An arginine juts from a helix of the target, a pyridoxamine 5'-phosphate oxidase family protein from Oscillospiraceae. Beyond it lie a small nonpolar patch, a second arginine and a loop. A 64-residue minibinder meets this site with two helices.

Target sequence: MDKDFSEKLGKLWNELGTHAVMTLSTCSDGIVSARPMSVVVINGRFYCQTDISYKKCNQIKDNPNSALCFKNYSVEGTAELLGRPTEYDFFIKAMKKHFRPAYLRYSSLDTECVIEITPKLIYCWKYELAKPYMEYWDLKNNRYRKEQK

Starting binder: MLTKEEYKAILAKHLDKIIEELFELRKAAEKDGSKEAKKIIKAIDKIEDALPEVIGEVFNDSKK

The predicted pose of the binder on its target:
């Protein structure tokens, strides 16, 4: 991995932090749906939980392409439905620490599953002296670029 | 007469309130930071430690 990209990627993860409520967008058959999710950021991937019977899960099964939106950041990538939250210690620990009410209420239910979102492209709007610019992290090609708007 | 699912929905509604109140009480106690507030946090911890198992027992059908 290019040293410059690795450094820029490290700064990205520091800026995003370990957790946030993010909007998850899912799509199937040309129909897009979106809703807020309690998301934990672990080892370059995004994780949340939901009832396996919900529309978002059926959409992900049909089309894994997904997006997250959080503050000035946009994430494009793919979602995968994993097993129950209790099967993943790393996820449970993060939920218990960062989203304790959701952990207590939902993580033990047998209808709950984990969603893993692997990013392909992350980009954000920023301002420098009131001038907008974009930053892009292309995770497929390990390329960073900055573009003044 | 309520169905099993309607009964679970009513229980879930009250449980949501209980969890929210425990969360708010914990936040207030953490902000206070006193010796008495720390006792409250420990009591909350005991209640919350039991919740995942109890919730699973009430709502799950994993034995089938």
């Amino acid at each position: 991995m290019d040293k410059d990209f690795s450094e820029k990627l490290g700064k990205l993860w520091n800026e995003l932090g370990t957790h946030a409520v993010m909007t998850l967008s899912t799509c199937s058959d040309g129909i897009v749906s979106a809703r807020p999710m309690s998301v934990v950021v672990i080892n370059g991937r995004f994780y949340c939980q939901t009832d396996i019977s919900y529309k978002k899960c059926n959409q992900i099964k049909d089309n894994p392409n997904s997006a997250l939106c959080f503050k000035n950041y946009s994430v494009e990538g793919t979602a995968e439905l994993l097993g129950r939250p209790t099967e993943y210690d790393f996820f449970i620990k993060a939920m218990k620490k960062h989203f304790r009410p959701a952990y207590l209420r939902y993580s033990s239910l047998d209808t709950e599953c984990v969603i893993e979102i692997t990013p392909k492209l992350i980009y954000c709007w920023k301002y420098e002296l009131a001038k907008p610019y974009m930053e892009y992290w292309d995770l497929k090609n390990n390329r960073y670029r900055k573009e003044q708007k | 007469m309520l169905t099993k699912e309607e009964y679970k929905a009513i229980l879930a509604k009250h449980l949501d309130k209980i969890i929210e109140e425990l969360f708010e009480l914990r936040k207030a106690a953490e902000k206070d930071g006193s010796k008495e507030a720390k006792k409250i946090i420990k009591a909350i911890d005991k209640i919350e430690d039991a919740l995942p198992e109890v919730i699973g027992e009430v709502f799950n059908d994993s034995k089938k």

The site runs from Arg100 through Pro101, Tyr103, Leu104 and Arg105 to the loop residues Ser108, Leu109 and Asp110. Below, residues numbered up to 64 are the binder's, and all higher numbers are the target's. Every structure, and every gain, loss or tie, is a computed estimate rather than a measurement.

## Variant 1: Asp16 and Pro52

Problem: In the starting design, Asp16 forms a salt bridge with Arg105, while Pro52 rests on Tyr103 and Leu104 and makes a backbone hydrogen bond to Ser108. What follows from changing aspartate 16 to tryptophan and proline 52 to serine?

Solution: Predicted affinity is far lower. Trp16 lies against Arg105 but cannot pair with its charge, and Ser52 hardly reaches the target. Phe59 and Asp61 also lose their loop contacts. Giving up both a charge pair and nonpolar contact probably explains the drop.

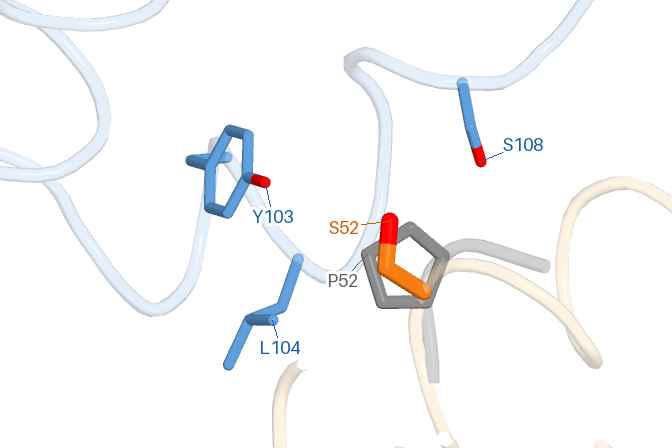
Proline 52 to serine near Tyr103, Leu104 and Ser108, with the old side chain gray, the new one orange and the target's residues blue. These views use one predicted model apiece and draw its polar contacts as dashes; the discussion ignores those that don't recur across predictions.

## Variant 2: Ala12 and Glu48

Problem: Ala12 grazes Arg105, and Glu48 pairs with Arg100 while leaning on Leu104. How do alanine 12 to glutamine and glutamate 48 to threonine fare?

Solution: The variant scores far below the start. Gln12 remains peripheral, and Thr48 offers Arg100 a neutral hydrogen bond. Asp49 picks up a salt bridge there, but Ile19 slips off Pro101 and Leu104, suggesting a less snug fit.

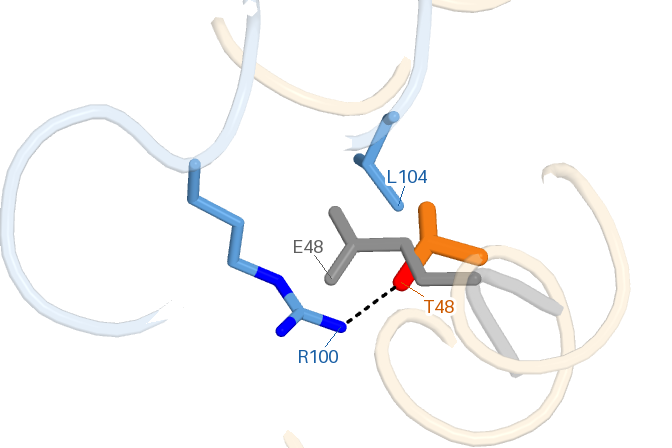
Glutamate 48 to threonine, beside Arg100 and Leu104.

## Variant 3: Pro52 and Ile55

Problem: Pro52 sits on Tyr103 and Leu104, and Ile55 only brushes the nearby surface. What about proline 52 to tyrosine with isoleucine 55 to valine?

Solution: This is expected to be a stronger binder and becomes the current lead. Tyr52 spreads over Tyr103, Ser107 and Ser108, keeping the backbone hydrogen bond, while Val55 stays marginal. Gly56 gains a backbone hydrogen bond to Ser108, and Asp61 loses its own to Asp110. The broad ring may help, as may removing a helix-straining proline, but neither mutation is tested alone.

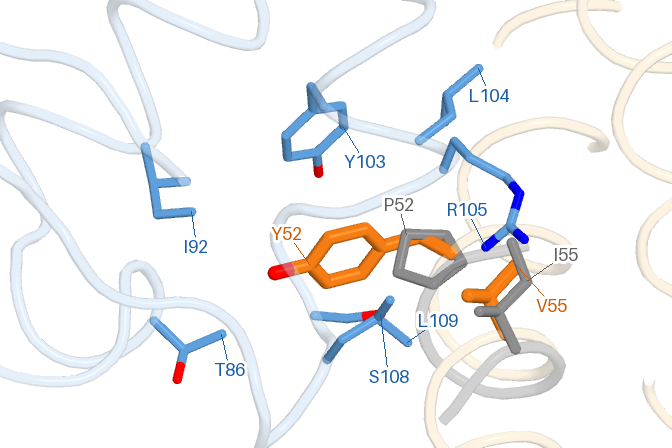
Proline 52 to tyrosine and isoleucine 55 to valine, with Tyr103, Leu104, Arg105, Ser108 and Leu109.

## Variant 4: Asp16, Glu48 and Val55

Problem: Asp16 and Glu48 each pair with a target arginine, and Val55 makes only glancing contact. Where do aspartate 16 to arginine, glutamate 48 to aspartate and valine 55 to threonine take us?

Solution: Far below the current lead, with no reliable pose from which to read contacts. Repulsion between Arg16 and Arg105 is a plausible cause, but remains conjecture.

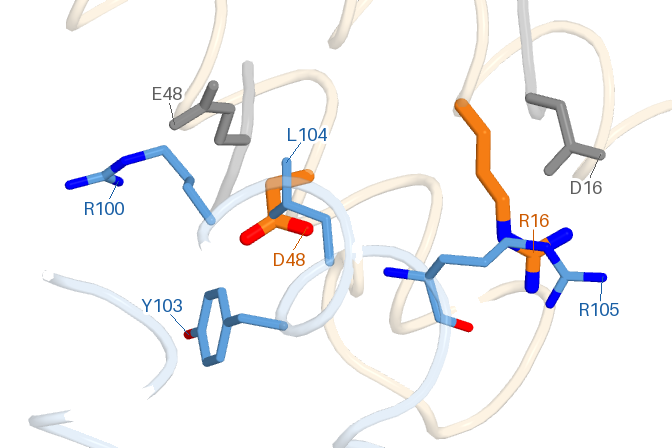
Glutamate 48 to aspartate and aspartate 16 to arginine, overlaid on the earlier pose near Arg100, Leu104 and Arg105.

## Variant 5: Ala12, Ala50 and Gly56

Problem: Ala12 skims Arg105, Ala50 has no lasting target contact, and the backbone of Gly56 bonds to Ser108. What comes of alanine 12 to glycine, alanine 50 to valine and glycine 56 to lysine?

Solution: The predicted effect is positive, and all three mutations enter the current lead. Lys56 lays its side chain against Ser108, and Glu48 settles closer against Arg100. Tyr52 loses its Ser107 contact and backbone hydrogen bond, and Leu15 leaves Arg105. Lys56 is the likeliest contributor, since neither Gly12 nor Val50 gains a contact.

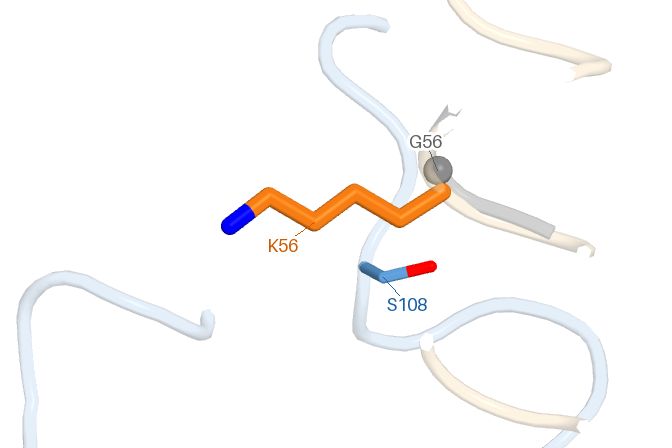
Glycine 56 to lysine, next to Ser108.

## Variant 6: Arg26 and Asn60

Problem: Arg26 lies against Arg100 despite their like charges. Asn60 hydrogen-bonds to the backbone of Ser108 and Asp110 and touches Leu109. What happens with arginine 26 to tryptophan and asparagine 60 to tryptophan?

Solution: The pair is predicted to destabilize the complex greatly. Trp26 still touches Arg100, and Trp60 bonds to Ser108 but no longer to Asp110. New polar contacts from Asp45 and Asp61 do not compensate. Perhaps an indole cannot match the loop as a small amide does.

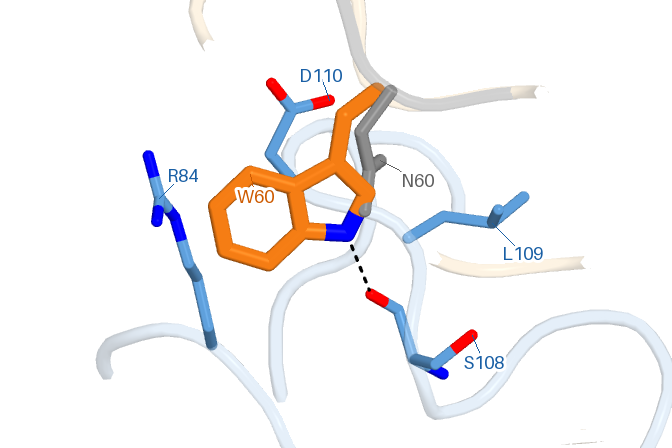
Asparagine 60 to tryptophan, with Arg84, Ser108, Leu109 and Asp110.

## Variant 7: Glu20 and Ala28

Problem: Neither Glu20 nor Ala28 touches the target consistently. Do glutamate 20 to methionine and alanine 28 to lysine matter?

Solution: Predicted affinity is higher, and both are carried forward in the current lead. Met20 reaches Pro101, whereas Lys28 stays clear of the target. A flexible, nonpolar side chain suits a proline ring, so methionine probably supplies the gain, though it is not isolated.

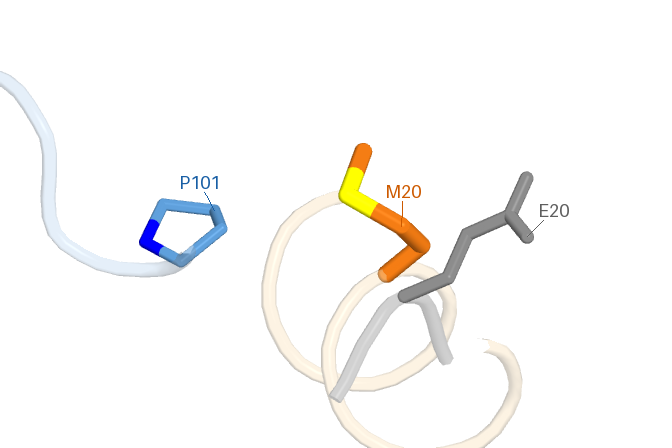
Glutamate 20 to methionine, beside Pro101.

## Variant 8: Ile19, Glu48 and Lys63

Problem: Ile19 covers Pro101, Leu104 and Arg105, Glu48 pairs with Arg100, and Lys63 is free of the target. How do isoleucine 19 to glutamate, glutamate 48 to glutamine and lysine 63 to phenylalanine compare?

Solution: We expect a much weaker binder. Glu19 retains only Leu104, Met20 leaves Pro101, and Gln48 trades the salt bridge for a hydrogen bond. Phe63 finds Thr111, but a charge on the nonpolar patch and a lost ion pair likely outweigh that.

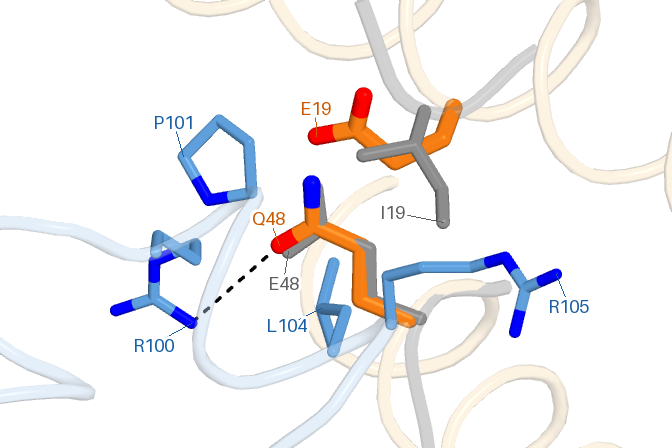
Isoleucine 19 to glutamate and glutamate 48 to glutamine, with Arg100, Pro101, Leu104 and Arg105.

## Variant 9: Ile19 and Lys56

Problem: Ile19 spans the patch around Pro101, and Lys56 rests on Ser108. What is the effect of isoleucine 19 to leucine with lysine 56 to glycine?

Solution: The predicted effect is negative. Leu19 keeps Leu104 and Arg105 but misses Pro101, and Gly56 scarcely meets Ser108, although Phe59 gains contact with Arg105. Either the altered branching at 19 or the missing side chain at 56 could be responsible.

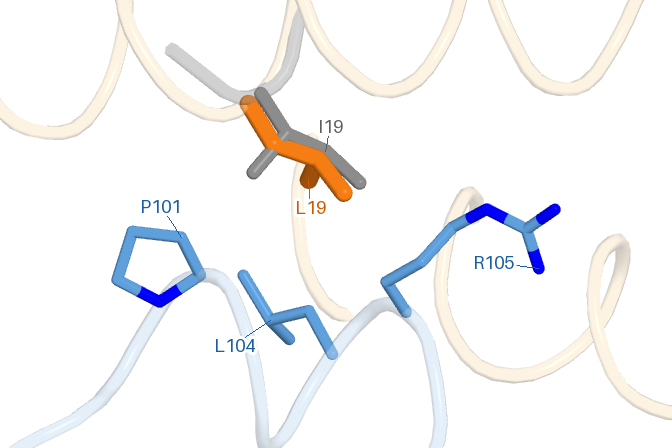
Isoleucine 19 to leucine, near Pro101, Leu104 and Arg105.

## Variant 10: Glu53, Glu57 and Ser62

Problem: Glu53, Glu57 and Ser62 make no persistent target contact. What if we change glutamate 53 to lysine, glutamate 57 to lysine and serine 62 to lysine?

Solution: Predicted affinity is essentially unchanged, and the current lead stays. None of the lysines engages the target, which presumably explains why so large a shift in charge is tolerated.

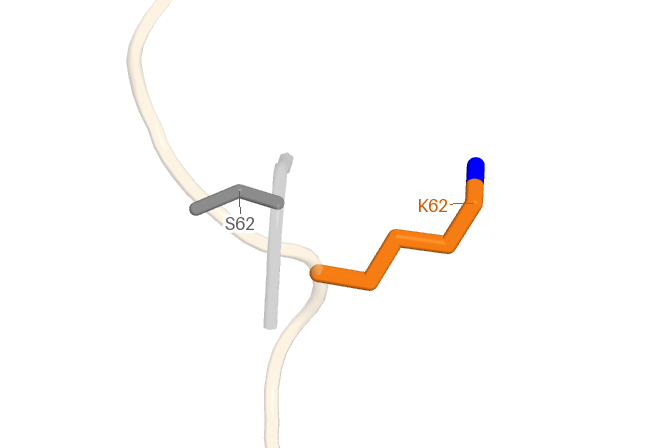
Serine 62 to lysine, with the old binder overlaid on the new pose and no target residue near enough to draw.

## Variant 11: Asp16, Val55 and Asn60

Problem: Asp16 pairs with Arg105, Val55 now leans on that same arginine, and Asn60 holds the loop backbone. What do aspartate 16 to glutamate, valine 55 to tyrosine and asparagine 60 to arginine bring?

Solution: The variant scores far below the current lead. Glu16 preserves the salt bridge and Tyr55 still touches Arg105, but Arg60 barely reaches Leu109 and Asp110. The vanished loop hydrogen bonds are the leading suspect.

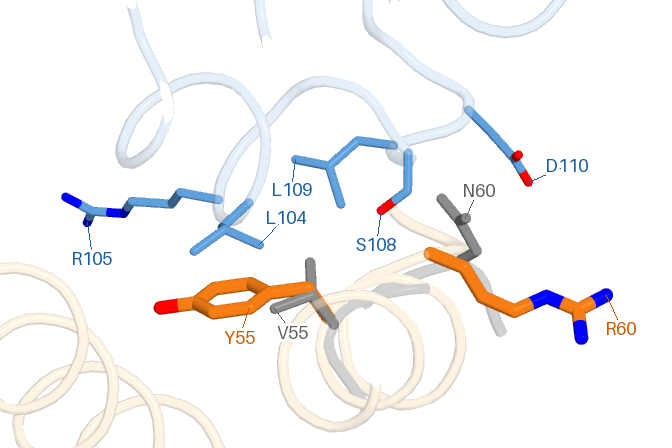
Valine 55 to tyrosine and asparagine 60 to arginine, with Arg105, Ser108, Leu109 and Asp110.

## Variant 12: Glu48 and Asn60

Problem: Glu48 links Arg100 and Leu104, and Asn60 bonds to Ser108 and Asp110. How does the complex respond to glutamate 48 to phenylalanine and asparagine 60 to aspartate?

Solution: The predicted effect is strongly negative. Phe48 touches both partners but forms no salt bridge. Asp60 lacks the amide that donates hydrogen bonds, and it brings negative charge close to Asp110. Both changes probably cost more than new contacts from Phe23, Phe59 and Ser62 return.

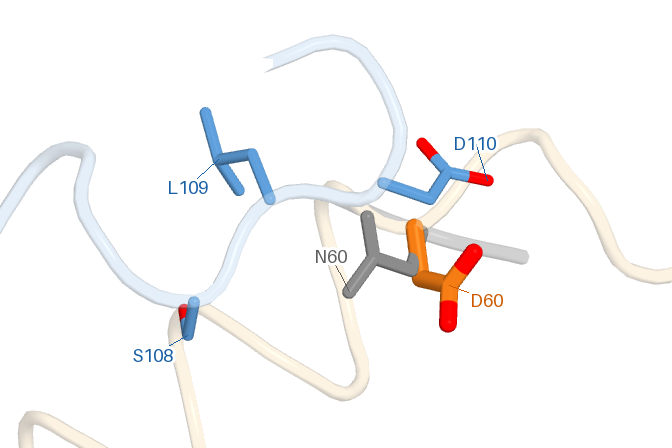
Asparagine 60 to aspartate, facing Ser108, Leu109 and Asp110.

## Variant 13: Asp16, Asp45 and Val55

Problem: Asp16 pairs with Arg105, Asp45 now pairs with Arg100, and Val55 touches Arg105. What follows aspartate 16 to serine, aspartate 45 to tryptophan and valine 55 to alanine?

Solution: This is expected to be a weaker binder. Ser16 manages a hydrogen bond to Arg105, Trp45 makes no stable contact, and Ala55 falls short of the surface. Taking an acidic partner from each arginine is a likely cause.

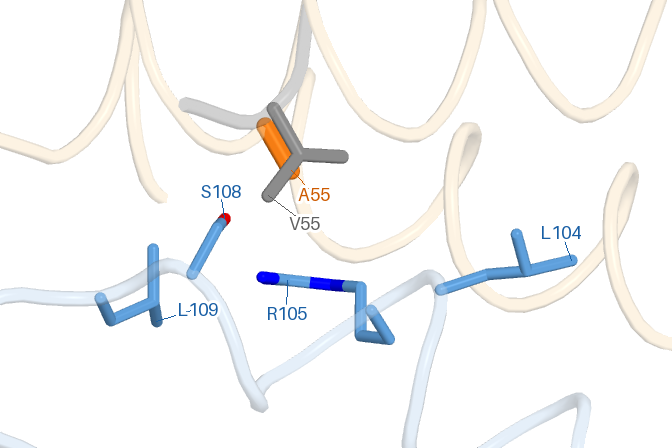
Valine 55 to alanine, with Leu104, Arg105, Ser108 and Leu109.

## Variant 14: Glu48 and Lys56

Problem: Glu48 contacts Arg100 and Leu104, and Lys56 contacts Ser108. What about glutamate 48 to aspartate with lysine 56 to isoleucine?

Solution: The variant scores level with the current lead, which is retained. Asp48 keeps both contacts, including the salt bridge, and Ile56 still rests on Ser108. Apparently charge matters more than length at 48, and having a side chain more than charge at 56. Asp48 is therefore unlikely to explain variant 4 by itself.

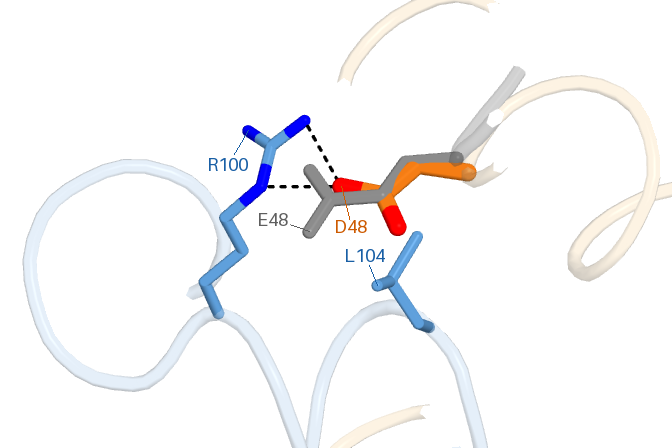
Glutamate 48 to aspartate, beside Arg100 and Leu104.

## Variant 15: Phe23, Arg26 and Tyr52

Problem: Phe23 sits on Pro101, Arg26 on Arg100, and Tyr52 across Tyr103, Leu104 and Ser108. How do phenylalanine 23 to leucine, arginine 26 to glutamine and tyrosine 52 to methionine fare?

Solution: Predicted affinity is lower. Leu23 touches Arg100 and Pro101, and Gln26 hydrogen-bonds to Arg100, but Met52 misses Ser108. The aromatic rings may cover this surface better than their replacements do.

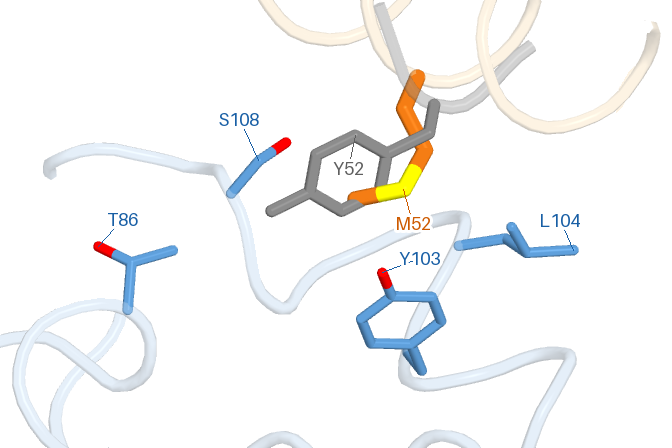
Tyrosine 52 to methionine, with Thr86, Tyr103, Leu104 and Ser108.

## Variant 16: Arg26 and Lys63

Problem: Arg26 lies alongside Arg100, while Lys63 has no regular partner on the target. What results from arginine 26 to phenylalanine and lysine 63 to threonine?

Solution: The variant scores far below the current lead, and its placement is too uncertain for contacts to explain why.

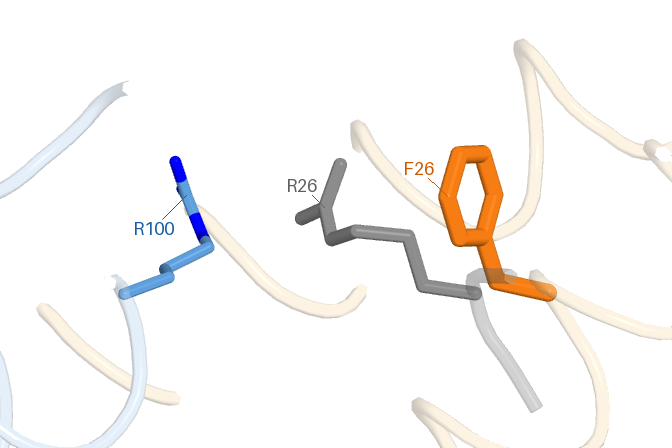
Arginine 26 to phenylalanine, superimposed on the earlier pose near Arg100.

## Variant 17: Arg26 and Asn60

Problem: Arg26 puts positive charge beside Arg100, and Asn60 bonds to the loop backbone. What do you expect from arginine 26 to glutamate with asparagine 60 to threonine?

Solution: Together they are predicted to destabilize the complex severely. Glu26 does form a salt bridge with Arg100, but Thr60 merely touches Asp110, without hydrogen bonds. The loop contacts may be worth more than the added ion pair, or Arg26 may be more useful than its charge suggests.

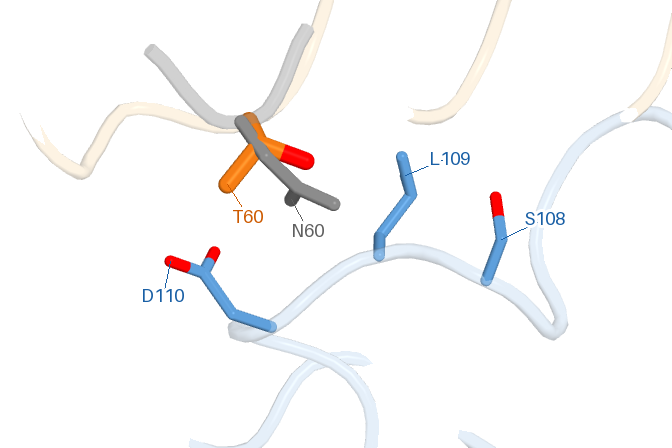
Asparagine 60 to threonine, near Ser108, Leu109 and Asp110.

## Variant 18: Glu48, Phe59 and Lys63

Problem: Glu48 pairs with Arg100, Phe59 now only grazes Arg105 and Leu109, and Lys63 stays off the target. What comes of glutamate 48 to aspartate, phenylalanine 59 to glutamate and lysine 63 to asparagine?

Solution: The predicted effect is negative. Asp48 keeps its salt bridge, Asn63 makes no contact, and Glu59 pairs with Arg105 and touches Leu109. These contacts do not account for the decline; possibly the phenyl ring supports the binder's own fold.

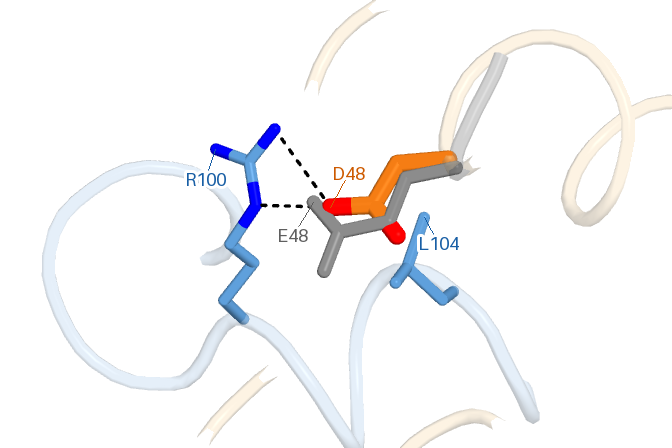
Glutamate 48 to aspartate, with Arg100 and Leu104.

## What the target wants

The best design is variant 7, which also carries the mutations of variants 3 and 5. Its predicted affinity is far higher than that of the start, and its interface is modelled with confidence.

Final binder: MLTKEEYKAILGKHLDKIIMELFELRKKAEKDGSKEAKKIIKAIDKIEDVLYEVVKEVFNDSKK

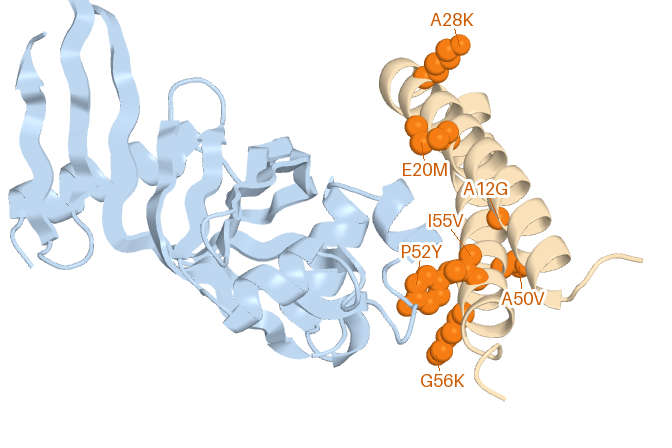
The whole final complex, with the target pale blue, the binder pale orange and side chains that differ from the start as orange spheres.

Because mutations come in groups, each preference is an inference. The predictions favor acidic partners for the target's arginines: Asp16 for Arg105, and Asp45 with glutamate or aspartate at 48 for Arg100. They favor nonpolar cover of Pro101 by Ile19, Met20 and Phe23, with Ile19 extending to Leu104 and Val55 resting on Arg105. Position 52 appears to want a broad ring such as tyrosine across Tyr103, Leu104 and Ser108, and position 56 a side chain that reaches Ser108, either lysine or isoleucine.

At the loop, the predictions favor Asn60, whose amide meets the backbone of Ser108 and Asp110; every variant replacing it scores far lower. They also favor keeping Arg26 despite its charge, since all variants replacing it score lower. They disfavor removing the acids that face the arginines, placing charge at 19 or an acid beside Asp110, and trading established contacts for a new salt bridge.